Client: The target is a PadR family transcriptional regulator from a Clostridiaceae bacterium: MNQTNPKSGTAEGMRDNFKKATVEMLILHLLSEKTMYVYQMIQDIEILSKGHYKVATLYPAIYRLQKFGYIEEHDKKVSEDNRLRRYYRITDAGHVYLKALKDDYNHLSKGVQSILKSHPQ

The starting nanobody, numbered sequentially, is: EVQLVESGGGLVQAGGSLRLFCAASGFTVSDYWTAWLRQAPGKRREWVALITTTGRSFYADSVKDRFTISRDNAKNTVSLQMNSLKPEDTAIYFCARIEFGGPMLWGQGTQVTVSS

Backbone model:
């Protein structure tokens, strides 16, 4: 595998780092609205971002969120596509964490925009 | 050895006030965001107040302008001043440490009962 040549510093590597920093917030937001299975979340992220945010998998982020107690498995049930799927739901801790992630992101994002619009001496 | 301990709960009449305390041990409280949550009988635990590492605070709509979260770095504590209390505020109150990229640490809770 490409263990010695990651995409760090490239445009692809920059987008990957941004996605790693934000994807947990997006998962928690979706699950705050309803229970979902992983493929459903992948599809919704792409659709709701109008194609600007695409992910091949969410399983590393799902694993971390479960490990820390922010989401949990809810049910296995047959989904609308007639396949057995593992549904996830957000926990009480997950709701608090989501609030913190959104606020932190919004404040950092505003700070970045303030700098980008500035003309420093 | 890392823990949070809530105190200051009790019985109070509607319109009254209480101050809750959250004492942290094993870590520096100002290095993390701290939340107060509450759980009324038969209900899910809900967020009520939040303070950031930089001291910014946020409140749920149901408690805004009545509750104040603050942090005392010298005592390594976070407190919740609760004014104009209503029977609907009756709950077990929990403090929680939020660590980005880590699990939430919970206290054991303190009971607040507001009589009519």
């Amino acid at each position: 595998m490409n263990q010695t040549n990651p995409k760090s510093g490239t445009a692809e590597g920059m987008r990957d780092n941004f996605k790693k920093a934000t994807v947990e917030m997006l998962i928690l937001h979706l699950l705050s609205e309803k229970t979902m299975y992983v493929y459903q979340m992948i599809q919704d992220i792409e659709i709701l971002s109008k194609g600007h945010y695409k992910v091949a998998t969410l399983y590393p982020a799902i694993y971390r969120l479960q490990k820390f107690g922010y989401i949990e498995e809810h049910d296995k049930k047959v989904s609308e596509d007639n396949r057995l799927r593992r549904y996830y739901r957000i926990t009480d801790a997950g709701h608090v964490y989501l609030k913190a992630l959104k606020d932190d992101y919004n404040h950092l994002s505003k700070g970045v925009q303030s700098i980008l619009k500035s003309h420093p001496q | 050895e890392v823990q949070l301990v809530e105190s200051g709960g009790g019985l109070v009449q509607a319109g009254g006030s209480l101050r809750l305390f959250c004492a942290a041990s094993g870590f520096t409280v100002s290095d993390y965001w701290t939340a107060w949550l509450r759980q009324a009988p038969g209900k899910r635990r809900e967020w009520v107040a939040l303070i950031t590492t930089t001291g910014r605070s946020f409140y749920a709509d149901s408690v805004k302008d009545r509750f104040t979260i603050s942090r005392d770095n010298a005592k390594n504590t976070v407190s919740l001043q609760m004014n104009s209390l209503k029977p609907e505020d009756t709950a077990i109150y929990f403090c929680a440490r939020i660590e980005f990229g880590g699990p939430m640490l919970w206290g054991q809770g303190t009971q607040v009962t507001v009589s009519s």

Consultant: All structures and effects on binding here are computed, not measured.

Client: The first mutant changes binder Leu50 to Met and Phe100 to Trp. Leu50, in CDR2, grazes target Lys99; Phe100, in CDR3, rests on target Tyr97, Ala100 and Leu101. Does this raise, lower or preserve binding?

Consultant: It is predicted to raise it, making this the running best. Met50 reaches target Val96, Lys99 and Ala100, while Trp100 adds target Asp104. Either replacement could be responsible.

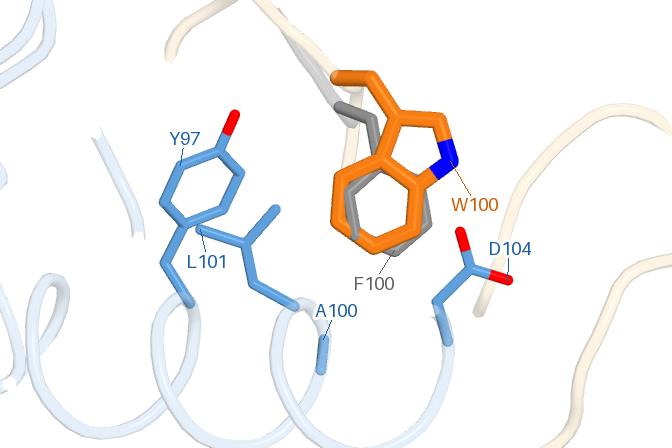
Phe100 to Trp beside target Tyr97, Ala100, Leu101 and Asp104, with the old side chain gray, the new orange and the target blue. Each close-up shows one of several predicted models, with close polar atoms joined by dashes; the text follows the consensus of the predictions, so the two can differ.

Client: Is returning binder Trp100 to Phe, on that same patch, likely to make it stickier?

Consultant: Yes, likely stickier, and this becomes the running best. Phe loses only target Asp104, so the smaller ring apparently suffices. The earlier gain therefore traces to Met50, whose flexible, nonpolar chain probably fills space that Leu leaves empty.

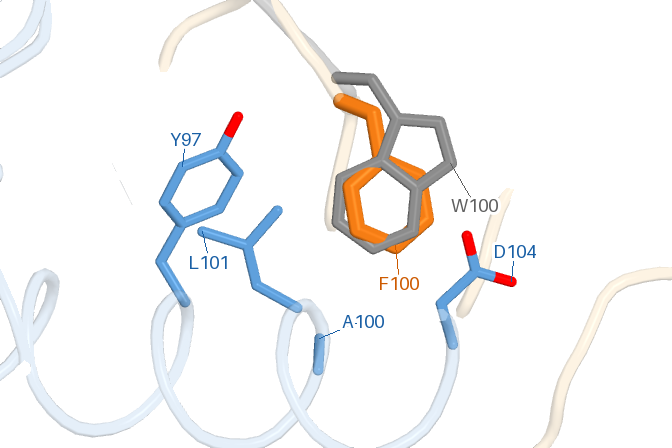
Trp100 to Phe beside target Tyr97, Ala100, Leu101 and Asp104.

Client: Binder Ile98, in CDR3, touches target Ala100. What happens with Ile98 to Phe?

Consultant: Binding likely goes down. The ring adds target Val96 and Tyr97, but binder Trp33, Met50 and Arg56 each lose a contact, suggesting that its bulk unsettles the surrounding fit.

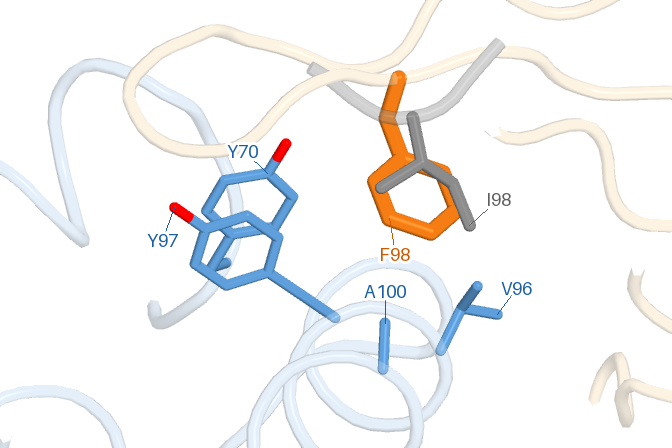
Ile98 to Phe beside target Val96, Tyr97 and Ala100.

Client: Binder Met104, in CDR3, lies against target Tyr70, Ala93, Val96 and Tyr97, its backbone hydrogen-bonding to Tyr70. Does Met104 to Glu leave binding unchanged?

Consultant: No, predicted binding falls sharply, and no reliable complex emerges. Burying a charge among those largely nonpolar side chains is probably costly.

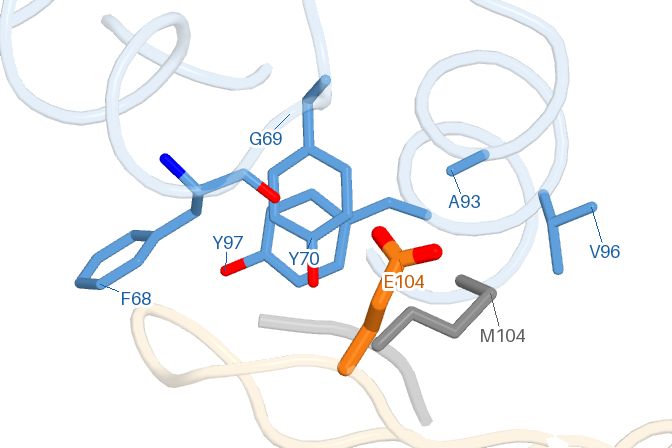
Met104 to Glu, overlaid on the earlier pose, near target Tyr70, Ala93, Val96 and Tyr97.

Client: Predict how Met104 to Ile, at the same site, affects complex formation.

Consultant: It is predicted to be disfavoured. Ile keeps the hydrogen bond and most of the packing but misses target Tyr97, and binder Met50 loses target Val96. Reach seems to matter alongside greasiness.

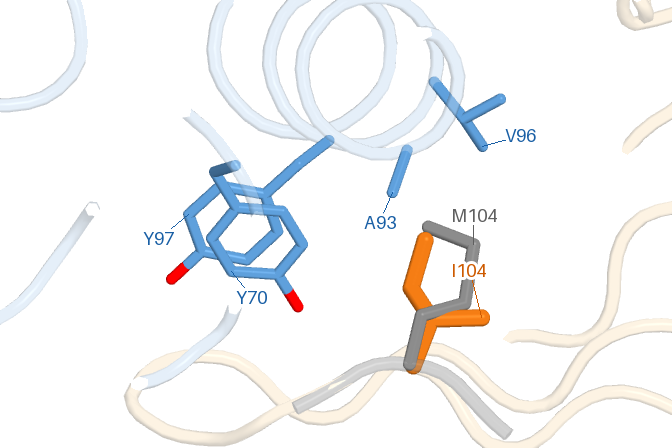
Met104 to Ile beside target Tyr70, Ala93, Val96 and Tyr97.

Client: Binder Arg56, in CDR2, forms a salt bridge with target Asp103 and both touches and hydrogen-bonds to target His107. Does Arg56 to Lys raise, lower or preserve binding?

Consultant: It lowers predicted binding. Lys loses the bridge and only brushes His107. Charge alone seems insufficient; arginine's longer reach and broad tip can engage both partners.

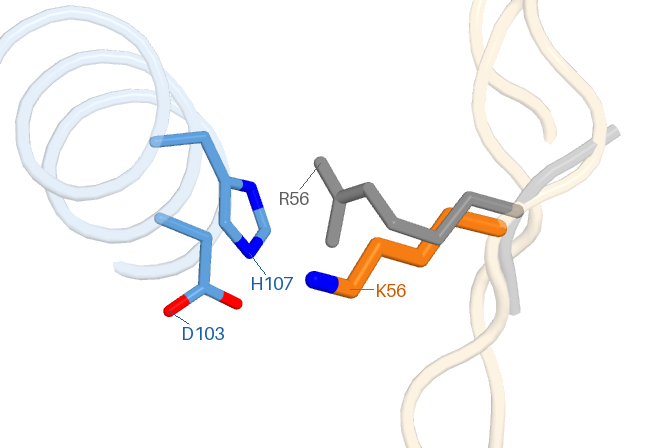
Arg56 to Lys beside target Asp103 and His107.

Client: Binder Glu99, in CDR3, skims target Tyr70 and Tyr97, while Phe100 covers its nonpolar patch. Is Glu99 to Tyr with Phe100 to Val likely to be stickier?

Consultant: No, likely far less sticky. Tyr99 hardly meets target Tyr97, and Val100 only grazes that residue and Leu101. Losing the ring is a plausible cause, though the replacements can't be separated.

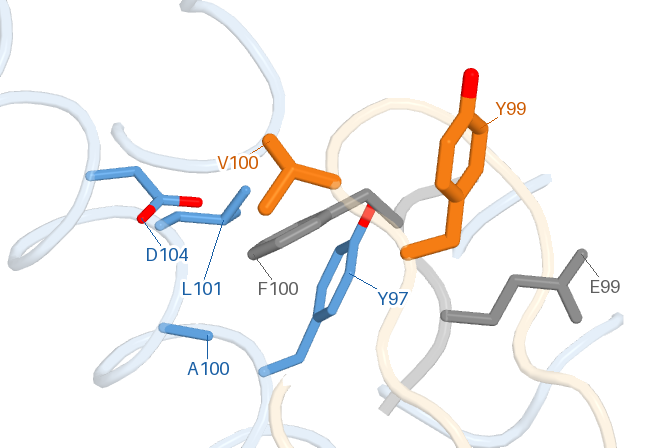
Phe100 to Val with Glu99 to Tyr, near target Tyr97, Ala100 and Leu101.

Client: Binder Met50 contacts target Val96, Lys99 and Ala100, and CDR3's Pro103 rests on target Phe68. What happens with Met50 to Leu plus Pro103 to Glu?

Consultant: Binding likely drops steeply, with no dependable docking. The starting design docks with Leu50, so Glu103 probably adds damage by putting a charge against an aromatic ring.

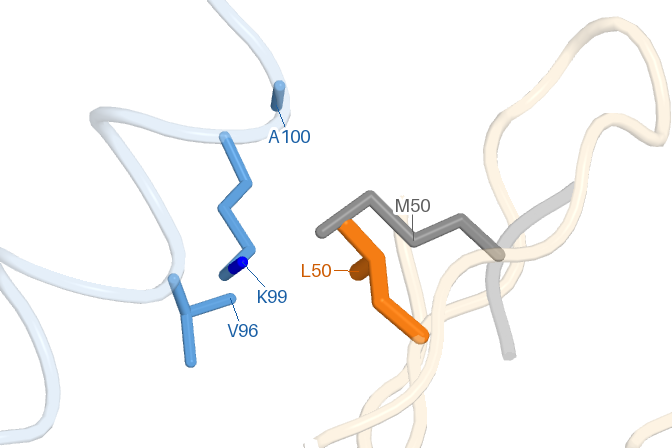
Met50 to Leu beside target Val96, Lys99 and Ala100.

Client: Binder Gly101, in CDR3, makes a backbone hydrogen bond to target Tyr97. Does Gly101 to Ala, again with Met50 to Leu, leave binding unchanged?

Consultant: No, predicted binding goes far down, and the binder's placement becomes uncertain. Beyond the cost of losing Met50, even a methyl group may crowd this turn or restrict its backbone.

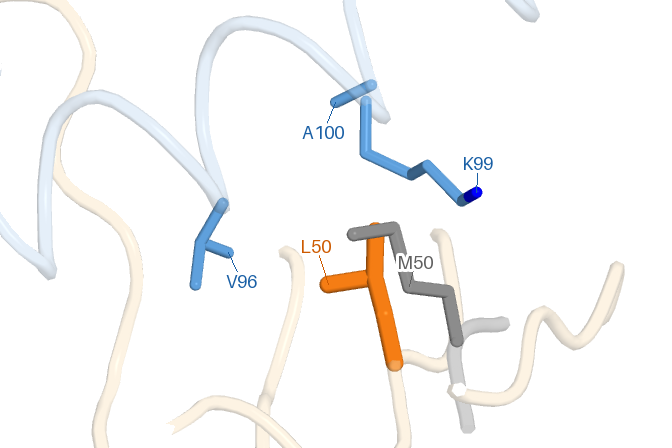
Met50 to Leu, from the Gly101 to Ala mutant, near target Val96, Lys99 and Ala100.

Client: Predict the effect of replacing only binder Pro103, which sits on target Phe68, with Tyr.

Consultant: Complex formation is predicted to be strongly disfavoured, with no trustworthy arrangement. Although Tyr could stack on Phe68 in principle, proline's compact, rigid ring probably shapes the loop.

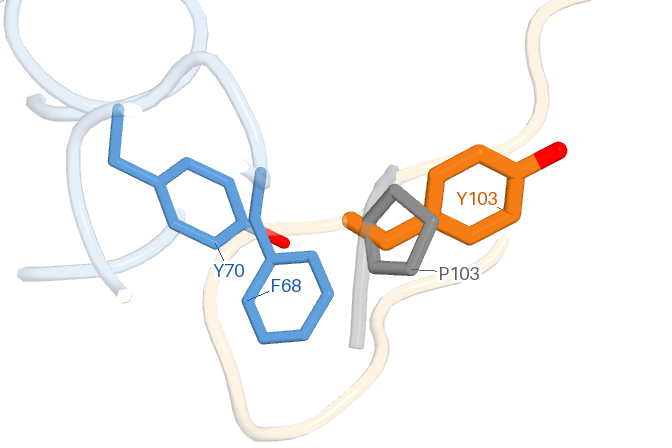
Pro103 to Tyr, overlaid on the earlier pose, near target Phe68 and Tyr70.

Client: Binder Gly102's backbone hydrogen-bonds to target Tyr70. Does Gly102 to Glu, with Phe100 to Tyr on the neighbouring nonpolar patch, raise, lower or preserve binding?

Consultant: It greatly lowers predicted binding, leaving no credible pose. Glu may not fit the turn, or Tyr's hydroxyl may suit the patch poorly; neither is isolated.

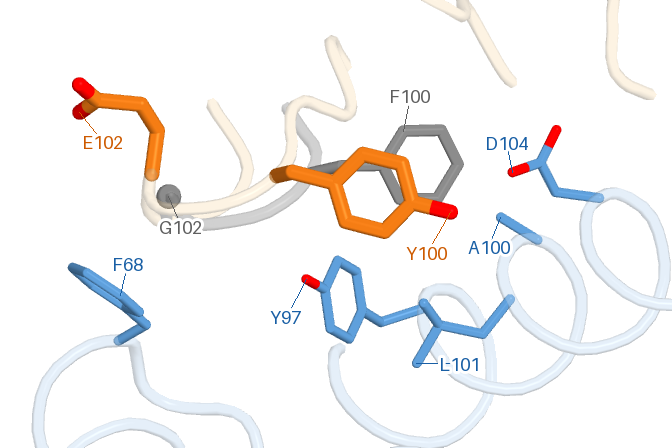
Phe100 to Tyr with Gly102 to Glu, overlaid on the earlier pose, near target Phe68, Tyr97 and Leu101.

Client: At those same positions, is Phe100 to Ser with Gly102 to Arg likely to be stickier?

Consultant: No, likely much less sticky, again without a reliable complex. Ser gives up the ring, and Arg adds bulk where there was no side chain. Either could explain it.

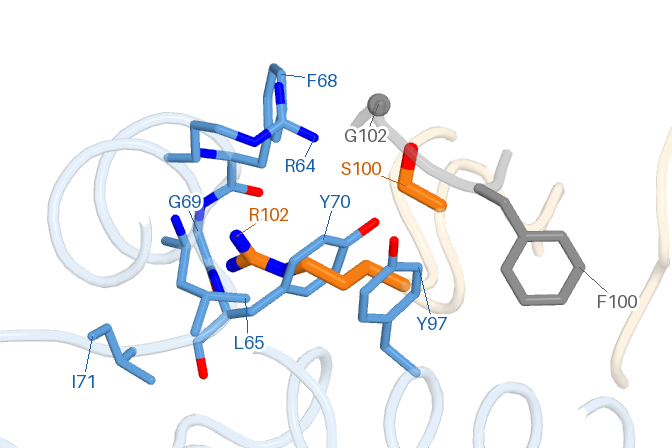
Phe100 to Ser with Gly102 to Arg, overlaid on the earlier pose, near target Phe68, Tyr70 and Tyr97.

Client: Back at binder Met104, with its packing and its backbone bond to target Tyr70, what happens with Met104 to Pro?

Consultant: Binding likely plummets. Pro touches only Tyr70, and the hydrogen bond disappears, plausibly because proline has no backbone NH. New contacts elsewhere, including a salt bridge from binder Arg44 to target Glu72, don't compensate.

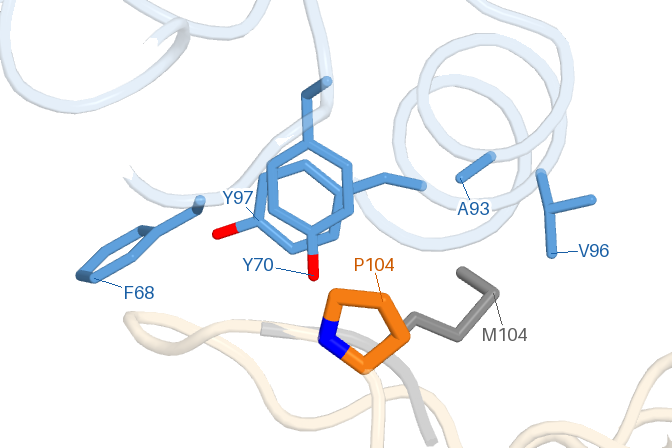
Met104 to Pro beside target Tyr70, Ala93, Val96 and Tyr97.

Client: Binder Phe100 spans target Tyr97, Ala100 and Leu101. Does Phe100 to Ile alone leave binding unchanged?

Consultant: No, predicted binding declines sharply. Ile touches target Leu101 and Asp104 but loses Tyr97 and Ala100. A flat ring apparently covers this patch better than a branched chain.

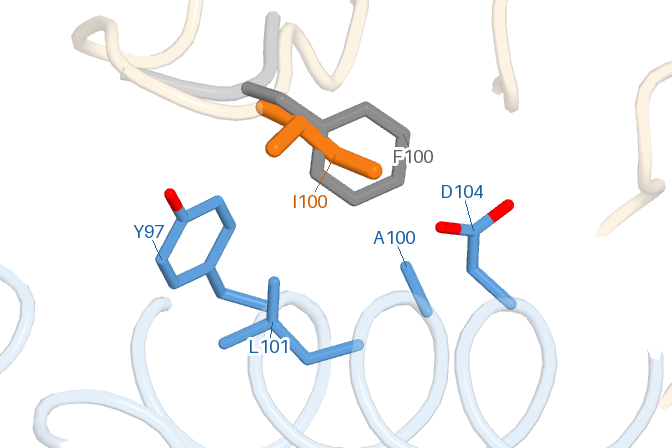
Phe100 to Ile beside target Tyr97, Ala100, Leu101 and Asp104.

Client: Binder Met50 nestles against target Val96, Lys99 and Ala100. Predict the outcome of Met50 to Lys.

Consultant: Complex formation is predicted to be heavily disfavoured. Lys abandons that packing for a salt bridge with target Asp103, while binder Arg56 and Trp33 lose their hold on Asp103. The new bridge seems merely to displace an existing one.

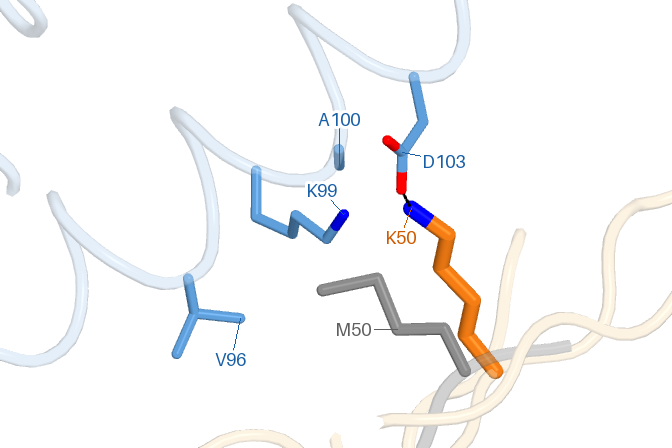
Met50 to Lys beside target Val96, Lys99, Ala100 and Asp103.

Client: Binder Phe58, in CDR2, leans on target Lys99 and Asp103. Does Phe58 to Val raise, lower or preserve binding?

Consultant: It roughly preserves predicted binding, and the running best stays. Val scarcely reaches either residue, so this ring's contacts with charged side chains probably contribute little.

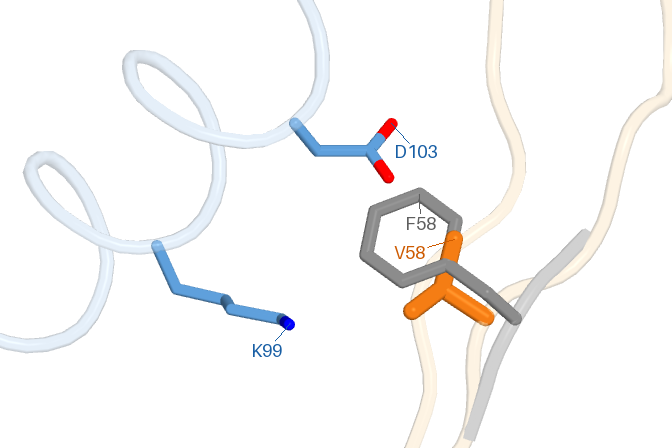
Phe58 to Val beside target Lys99 and Asp103.

Client: Which design is best overall?

Consultant: The second mutant, whose only net replacement is Leu50 to Met. Its interface is confidently modelled, and it is predicted to bind far better than the start: EVQLVESGGGLVQAGGSLRLFCAASGFTVSDYWTAWLRQAPGKRREWVAMITTTGRSFYADSVKDRFTISRDNAKNTVSLQMNSLKPEDTAIYFCARIEFGGPMLWGQGTQVTVSS

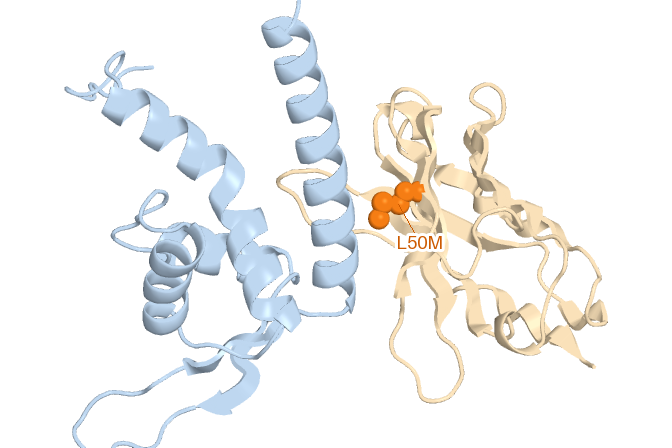
The whole final complex, with the target pale blue, the binder pale orange and the changed side chain as orange spheres.

Client: What does this target want from a binder?

Consultant: The predictions favor nonpolar coverage of the target helix bearing Ala93, Val96, Tyr97, Ala100 and Leu101. On the binder, that means flexible methionines at 50 and 104, an aromatic ring at 100, preferably Phe, and Ile rather than bulkier Phe at 98. Binder Arg56 supplies the polar link to target Asp103 and His107, while position 58 tolerates Val.

They also favor keeping the binder's Gly101, Gly102 and Pro103, which meet target Tyr97, Tyr70 and Phe68 respectively, although the glycines change only in paired replacements. Avoid charges in the nonpolar sites, branched side chains at 100, proline at 104, and new contacts gained at the expense of existing ones.